# An antibody Fv against an Mth938-like domain-containing protein

The starting design was an antibody Fv that sat against a helix of its target, an Mth938-like domain-containing protein from Hyphomicrobiales.

Target sequence: MPTDAHEPKCPGFLPGAHAIDGYGSGGFRFGGMSHRGSILALPSGVYAWSALEPADITAASLGQLFAEERGLIEHVLIGVGVAMGSLDAELKRRLNAAGIRAEPMQTGAAARTYNILLGEKRRVAAALLAVP

Starting design: VH: EVQLVESGGGLVQPGGSLRLSCAASGFTNSDDQMHWVRQAPGKGLEWVASIIPKASFTYYADSVKGRFTISADTSKNTAYLQMNSLRAEDTAVYYCARGDDEEGQLIDGMVYWGQGTLVTVSS VL: DIQMTQSPSSLSASVGDRVTITCRASQSIGSSLAWYQQKPGKAPKLLIYSASSLLSGVPSRFSGSRSGTDFTLTISSLQPEDFATYYCQQNRLMPVTFGQGTKVEIK

Modelled complex:
Amino acid sequence: MPTDAHEPKCPGFLPGAHAIDGYGSGGFRFGGMSHRGSILALPSGVYAWSALEPADITAASLGQLFAEERGLIEHVLIGVGVAMGSLDAELKRRLNAAGIRAEPMQTGAAARTYNILLGEKRRVAAALLAVP
Amino acid sequence: EVQLVESGGGLVQPGGSLRLSCAASGFTNSDDQMHWVRQAPGKGLEWVASIIPKASFTYYADSVKGRFTISADTSKNTAYLQMNSLRAEDTAVYYCARGDDEEGQLIDGMVYWGQGTLVTVSS
Amino acid sequence: DIQMTQSPSSLSASVGDRVTITCRASQSIGSSLAWYQQKPGKAPKLLIYSASSLLSGVPSRFSGSRSGTDFTLTISSLQPEDFATYYCQQNRLMPVTFGQGTKVEIK
Repeated sequence: MPTDAHEPKCPGFLPGAHAIDGYGSGGFRFGGMSHRGSILALPSGVYAWSALEPADITAASLGQLFAEERGLIEHVLIGVGVAMGSLDAELKRRLNAAGIRAEPMQTGAAARTYNILLGEKRRVAAALLAVP
Repeated sequence: EVQLVESGGGLVQPGGSLRLSCAASGFTNSDDQMHWVRQAPGKGLEWVASIIPKASFTYYADSVKGRFTISADTSKNTAYLQMNSLRAEDTAVYYCARGDDEEGQLIDGMVYWGQGTLVTVSS
Repeated sequence: DIQMTQSPSSLSASVGDRVTITCRASQSIGSSLAWYQQKPGKAPKLLIYSASSLLSGVPSRFSGSRSGTDFTLTISSLQPEDFATYYCQQNRLMPVTFGQGTKVEIK
């Protein structure tokens, strides 16, 4: 189970950028905490994300990502769960207009790639659907 | 069935070049983080290079920077390692490796490995 | 770069023995630690990922644990097929780094 039973539960927002320490069983671990559900890992913090399935990956559901200061995000790793699908066309246009390159991939690959890019101090965010 | 097959190894003189290929088959997913790991005779494992093709990021060990180039052709599910200015210390079995692409679960680690291809750099 | 220090570099053991191999990271890597087994002439085989997760198909006698930056691979009852060289590997940060290996030999 990627959620550590001994780690405190995250209250839905953790300030600052954090690597993803584990994933699966419907949640994620980061910053010494665990969270059940999808997450947005942004320069300002790690947020609970209401998206449950690929169809929920929209400009509206990613509102907090677009609220980040322009230029803080060059790439967003989009963990699309266990099945690959195309991104919403309006979302692609909004990301392009904000100067953000979307990199959709399975959730685990997205988390791993995010950690690598974060460790390199790249301008990166992750939007990760939870997986079982 | 997932397979990784390396090719392109052989005997080459110092200063020469070789191009290694790693053909992947049996994957139904497009997540192709690919790695090259080498092992000199009687020695341990040494990571050489990685590529994240979907995001076009490449990474190199200090020992090969400027001499080796990793690339990928996602339409062929193939990664490449172009090795230039080869030295005797590059003599090794070169493995390609990849993460797992099981039913929506990615496993953090190098799950699949090829059989390896021997590169010998000798006068 | 993150240095991975394995100990011991080799050990001798008998079938049935409990074997413990340790790996220390030079800085925090969270649980981003994998263990591999390699037999002569063969490619490495992943045993454990994320410090303690057993890969599907790997015998339950293998286990991994973490305490801070110290990681342990344990074989609860050594079998004849377990004589091999074992490597740890961190994948939190580039460059990816392996420990130097631990050779497990028959006594």

Residues are numbered sequentially along each chain. In CDR-H2, VH I52, A55, F57 and Y59 covered a patch including target E103, T113, I116, L117 and E120. VH N29 hydrogen-bonded to target Q106, and VH L106 touched target G108. VL R92 formed a salt bridge with target D21, while VL L93 and M94 rested on the helix.

All structures and outcomes here are computed predictions, untested by experiment.

## Design 1: VH F57->D, VL M94->Y

VH F57->D with VL M94->Y scored far below the starting design, which remained the reference. VH F57 had contacted target H75, L117 and R122, and VL M94 target I116. The variant could not be placed reliably. Lost hydrophobic contact was a plausible cause, but neither substitution was isolated.

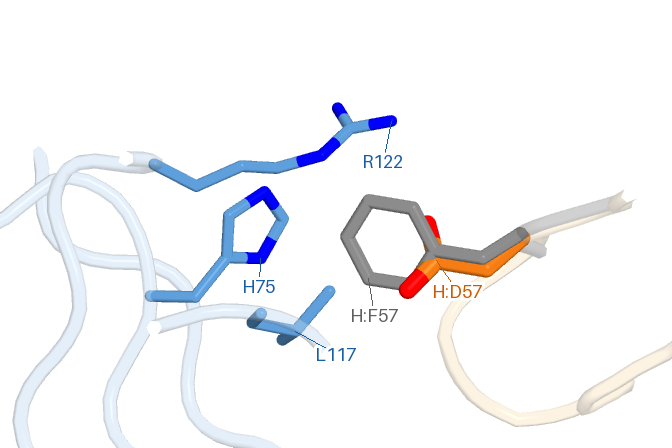
VH F57->D overlaid on the earlier pose near target H75, L117 and R122, with the old side chain gray, the new one orange and target residues blue. Each close-up shows one of several predicted models, with close polar atoms joined by dashes; the text counts only contacts that most of the models share.

## Design 2: VH N29->V, A55->I, L106->N

VH N29->V, A55->I and L106->N were together predicted to improve binding, and this became the reference. In a shifted pose, VH V29 gave up the bond to target Q106, VH I55 reached target L117 as well as E103, and VH N106 exchanged contact with target G108 for a backbone hydrogen bond to target R112. VH K54 also engaged target P104 and M105. No single substitution could be credited.

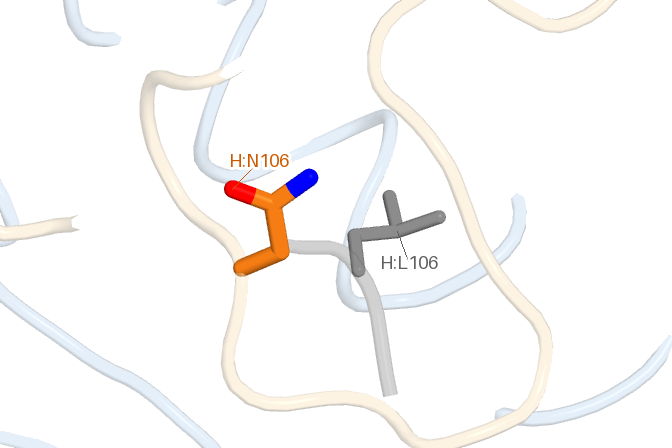
VH L106->N, with the old binder overlaid on the new pose.

## Design 3: VH G99->E

VH G99->E was predicted to destabilize the complex severely and was dropped. The glycine had only grazed target R112, and the variant had no dependable pose. Although glutamate can pair with arginine, CDR-H3 may have needed glycine's small size or flexibility here.

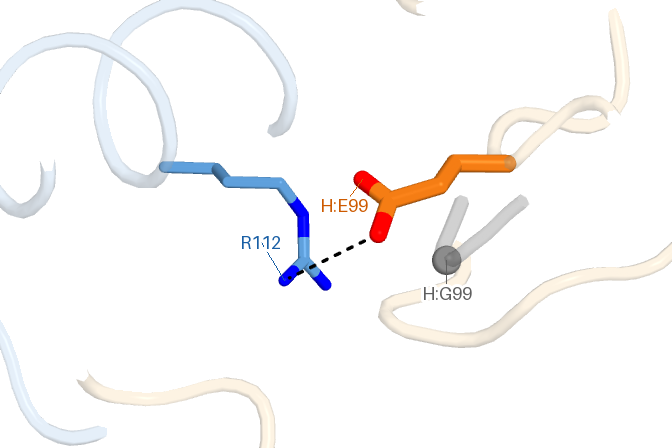
VH G99->E beside target R112.

## Design 4: VH I55->V

Predicted affinity rose with VH I55->V, which was carried forward. Valine kept the contacts with target E103 and L117 and added T113, while VH I52 gained target I116. Removing one carbon probably let CDR-H2 settle closer to the helix.

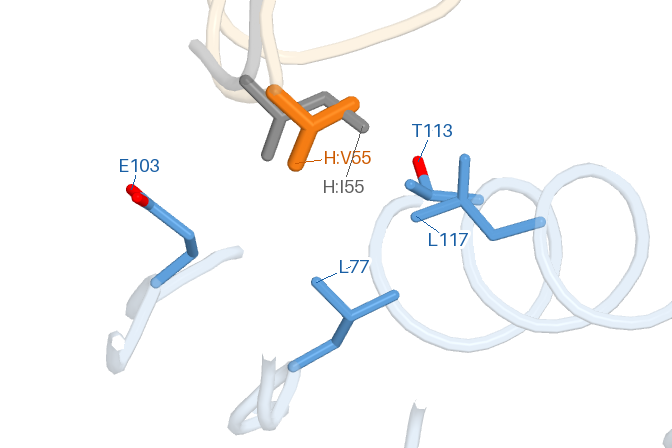
VH I55->V among target L77, E103, T113 and L117.

## Design 5: VH Q33->Y, I52->S, D101->Y

VH Q33->Y, I52->S and D101->Y scored far below the reference and were discarded. The tyrosines replaced glancing contacts with firmer ones, VH Y33 on target R112 and T113, and VH Y101 on target Q106. However, VH S52 lost isoleucine's hold on target T113 and I116, the pose moved, and VH K54 lost its hydrogen bond. The new contacts apparently did not compensate.

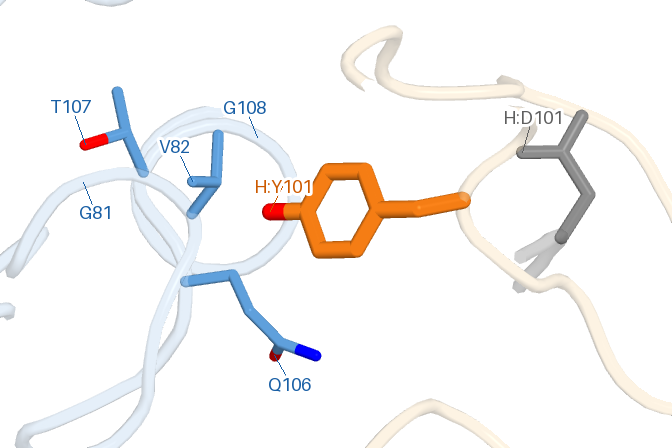
VH D101->Y near target Q106, T107 and G108, with the old binder overlaid on the new pose.

## Design 6: VH S30->D, F57->K, VL N91->G

VH S30->D and F57->K with VL N91->G left predicted affinity essentially unchanged, so the reference stood. VH K57 kept target L117, lost I116 and formed a salt bridge with E120, but lay near the like-charged target R122. VH Y59 picked up target I116 and a hydrogen bond to E120. Gains and losses may have cancelled. The other substituted positions made little or no contact.

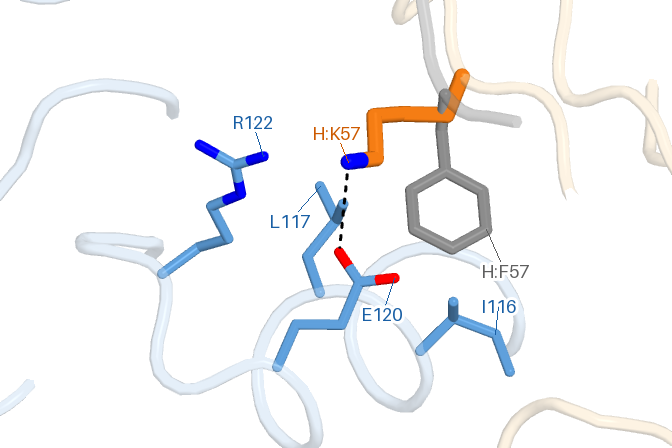
VH F57->K with target I116, L117, E120 and R122.

## Design 7: VH D100->K, I107->F, VL N91->D

VH D100->K and I107->F with VL N91->D were predicted to impair binding greatly and were not kept. VH D100 had paired with target R112, VH I107 had nestled among target I20, Y23, A111 and R112, and VL N91 had brushed target I116. No reliable pose emerged, leaving charge repulsion and crowding as possible explanations.

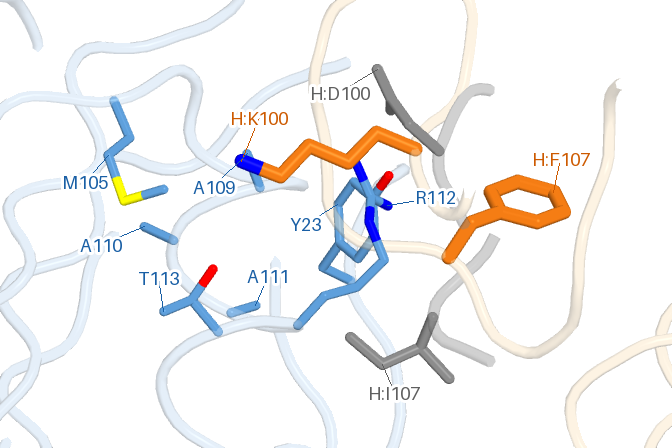
VH I107->F and D100->K overlaid on the earlier pose near target Y23, A111 and R112.

## Design 8: VH D32->Y

Predicted affinity fell sharply with VH D32->Y, so aspartate stayed. It had touched target A109 and formed a salt bridge with R112, whereas the variant's placement was uncertain. A bulky, neutral ring presumably could not replace that charge pairing.

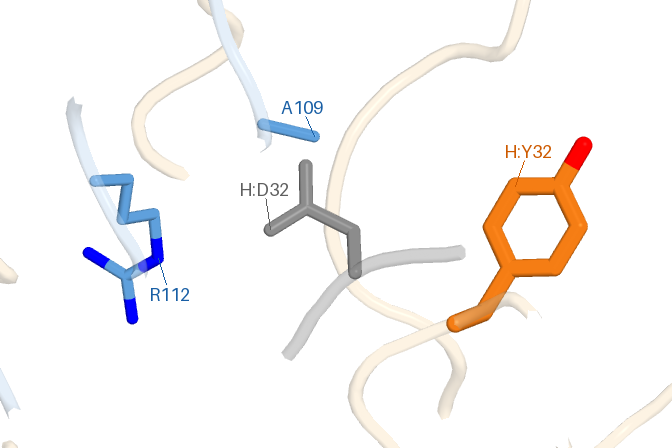
VH D32->Y beside target A109 and R112.

## Design 9: VH Q105->R, VL L93->P

With VH Q105->R and VL L93->P, the Fv was predicted to bind more tightly and became the reference. VH Q105 had made a backbone hydrogen bond to target Y23. The longer arginine lay along target Y23 and G24 and hydrogen-bonded to the backbone of P132. VL P93 lost leucine's contact with target G119, while neighbouring VL R92 gained target N115. Added reach, a stiffer CDR-L3 or both may have helped.

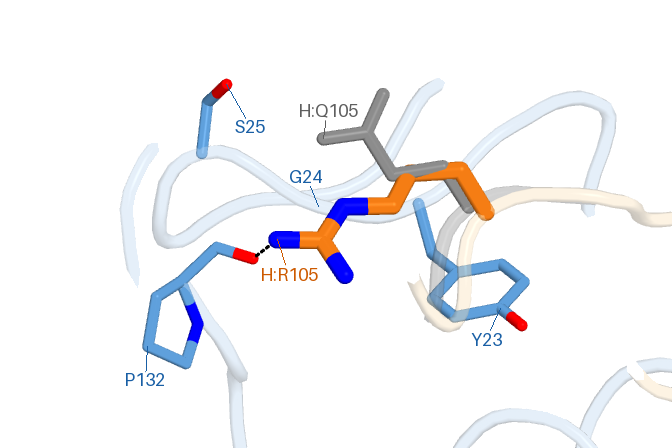
VH Q105->R with target Y23, G24, S25 and P132.

## Design 10: VH K54->V

VH K54->V was predicted to destabilize the complex markedly and was rejected. Valine still touched target M105 but could not donate lysine's hydrogen bond to the backbone of target P104. The Fv shifted, separating VH D32 from target A109 and VH I52 from target T113, which suggested that the bond had helped position it.

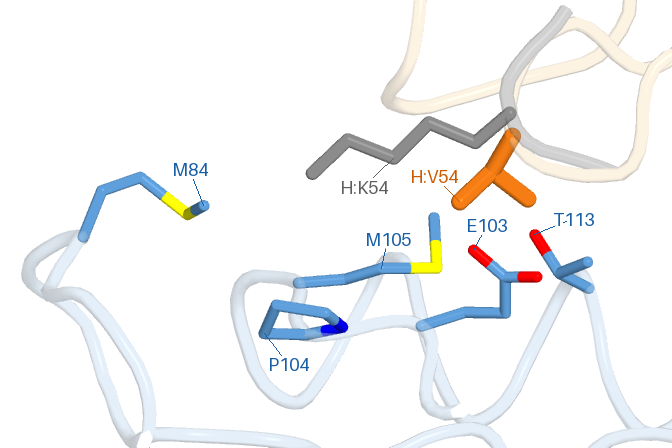
VH K54->V near target E103, P104 and M105.

## Design 11: VH I107->E

VH I107->E scored far below the reference, which was retained. Isoleucine had fitted against target I20, D21, Y23, A111 and R112, but glutamate only skimmed D21 and R112. The salt bridge from VH D100 to target R112 also disappeared. A carboxylate seemed poorly suited to a largely nonpolar site bordered by an aspartate.

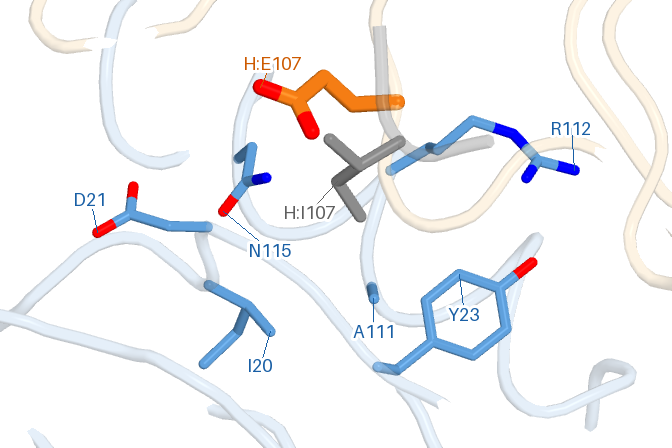
VH I107->E among target I20, D21, Y23, A111 and R112.

## Design 12: VH V29->L, F57->K, I107->T

The design with VH V29->L, F57->K and I107->T was predicted to bind more weakly and was set aside. VH T107 hydrogen-bonded to the backbone of target D21 and kept Y23, but lost I20, A111 and R112. VH K57 again approached target R122, now without a salt bridge, and VH position 29 remained off the interface. Reduced packing and repulsion could both have contributed.

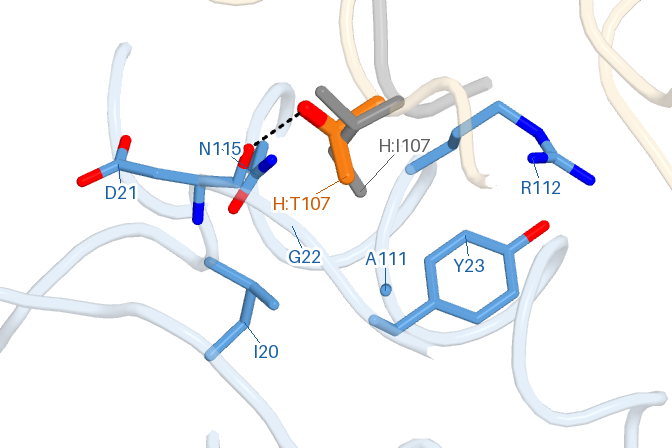
VH I107->T near target I20, D21, G22 and Y23.

## Design 13: VH V55->T, VL R92->K

Predicted affinity fell steeply with VH V55->T and VL R92->K, and neither was kept. VH T55 exchanged target L117 for I116, while VL K92 lost the salt bridge to target D21 and the contact with N115. In the altered pose, VH D100 also parted from target R112. At least one of these similar-looking replacements appeared to be a poor fit.

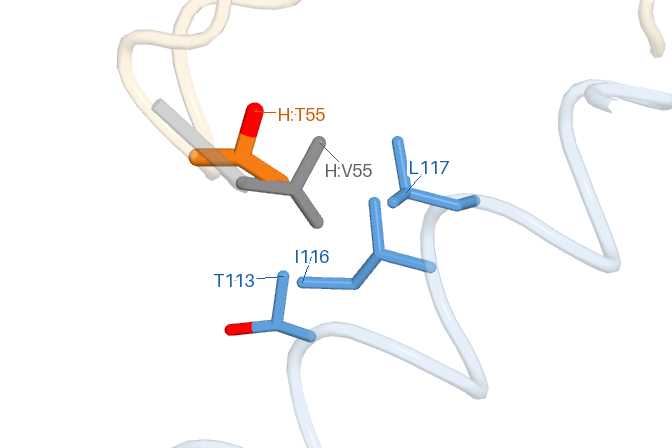
VH V55->T near target T113, I116 and L117, with the old binder overlaid on the new pose.

## Design 14: VH V55->I, I107->T, VL R92->L

VH V55->I and I107->T with VL R92->L were predicted to impair binding severely, leaving the reference in place. Without a trustworthy pose, new contacts could not explain the result. The substitutions reversed the favorable change beside target T113 and L117, shortened the side chain beside target I20 and A111, and removed the charge facing target D21. Any of these might have mattered.

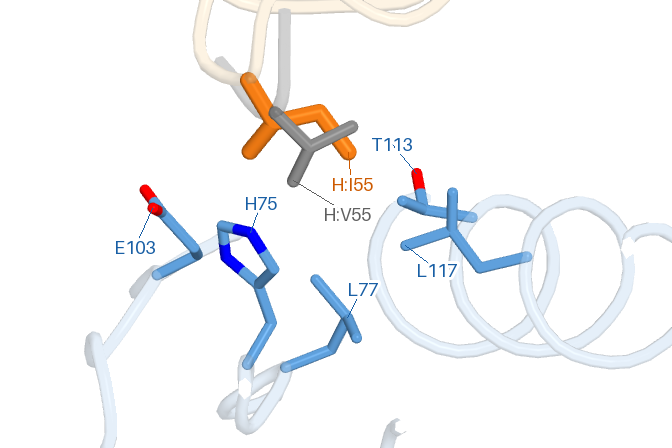
VH V55->I near target E103, T113 and L117.

## The final design

Design 9 was the best overall and scored far above the start, with a confidently predicted interface. It carried VH N29->V, A55->V, Q105->R and L106->N, plus VL L93->P.

Final sequence: VH: EVQLVESGGGLVQPGGSLRLSCAASGFTVSDDQMHWVRQAPGKGLEWVASIIPKVSFTYYADSVKGRFTISADTSKNTAYLQMNSLRAEDTAVYYCARGDDEEGRNIDGMVYWGQGTLVTVSS VL: DIQMTQSPSSLSASVGDRVTITCRASQSIGSSLAWYQQKPGKAPKLLIYSASSLLSGVPSRFSGSRSGTDFTLTISSLQPEDFATYYCQQNRPMPVTFGQGTKVEIK

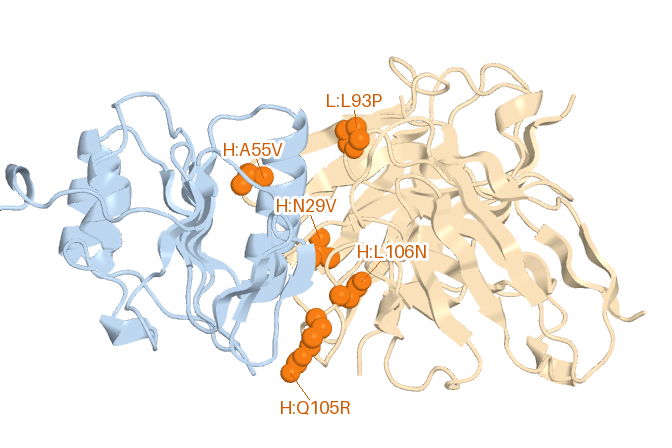
The final complex, with the target pale blue, the binder pale orange and side chains that differ from the start as orange spheres.

## What this target wants from a binder

Along target T113, I116 and L117, the predictions favored hydrophobic side chains at VH I52, V55 and F57 and VL M94. Valine was preferred to isoleucine at VH 55, and lysine at VH 57 was tolerated in one combination. VH I107 supplied another nonpolar anchor against target I20, Y23 and A111.

Around these, they favored acidic VH D32 and D100 facing target R112, with hydrogen bonds from VH Q33 and N106, and VL R92 facing target D21. Long donors at VH K54 and R105 reached the target backbone at P104 and P132.

Single substitutions argued most clearly against tyrosine at VH 32, valine at VH 54 and glutamate at VH 99 or 107. Combined substitutions also cautioned, less directly, against small polar residues at the hydrophobic positions, reversing the charge of VH D100 or replacing VL R92.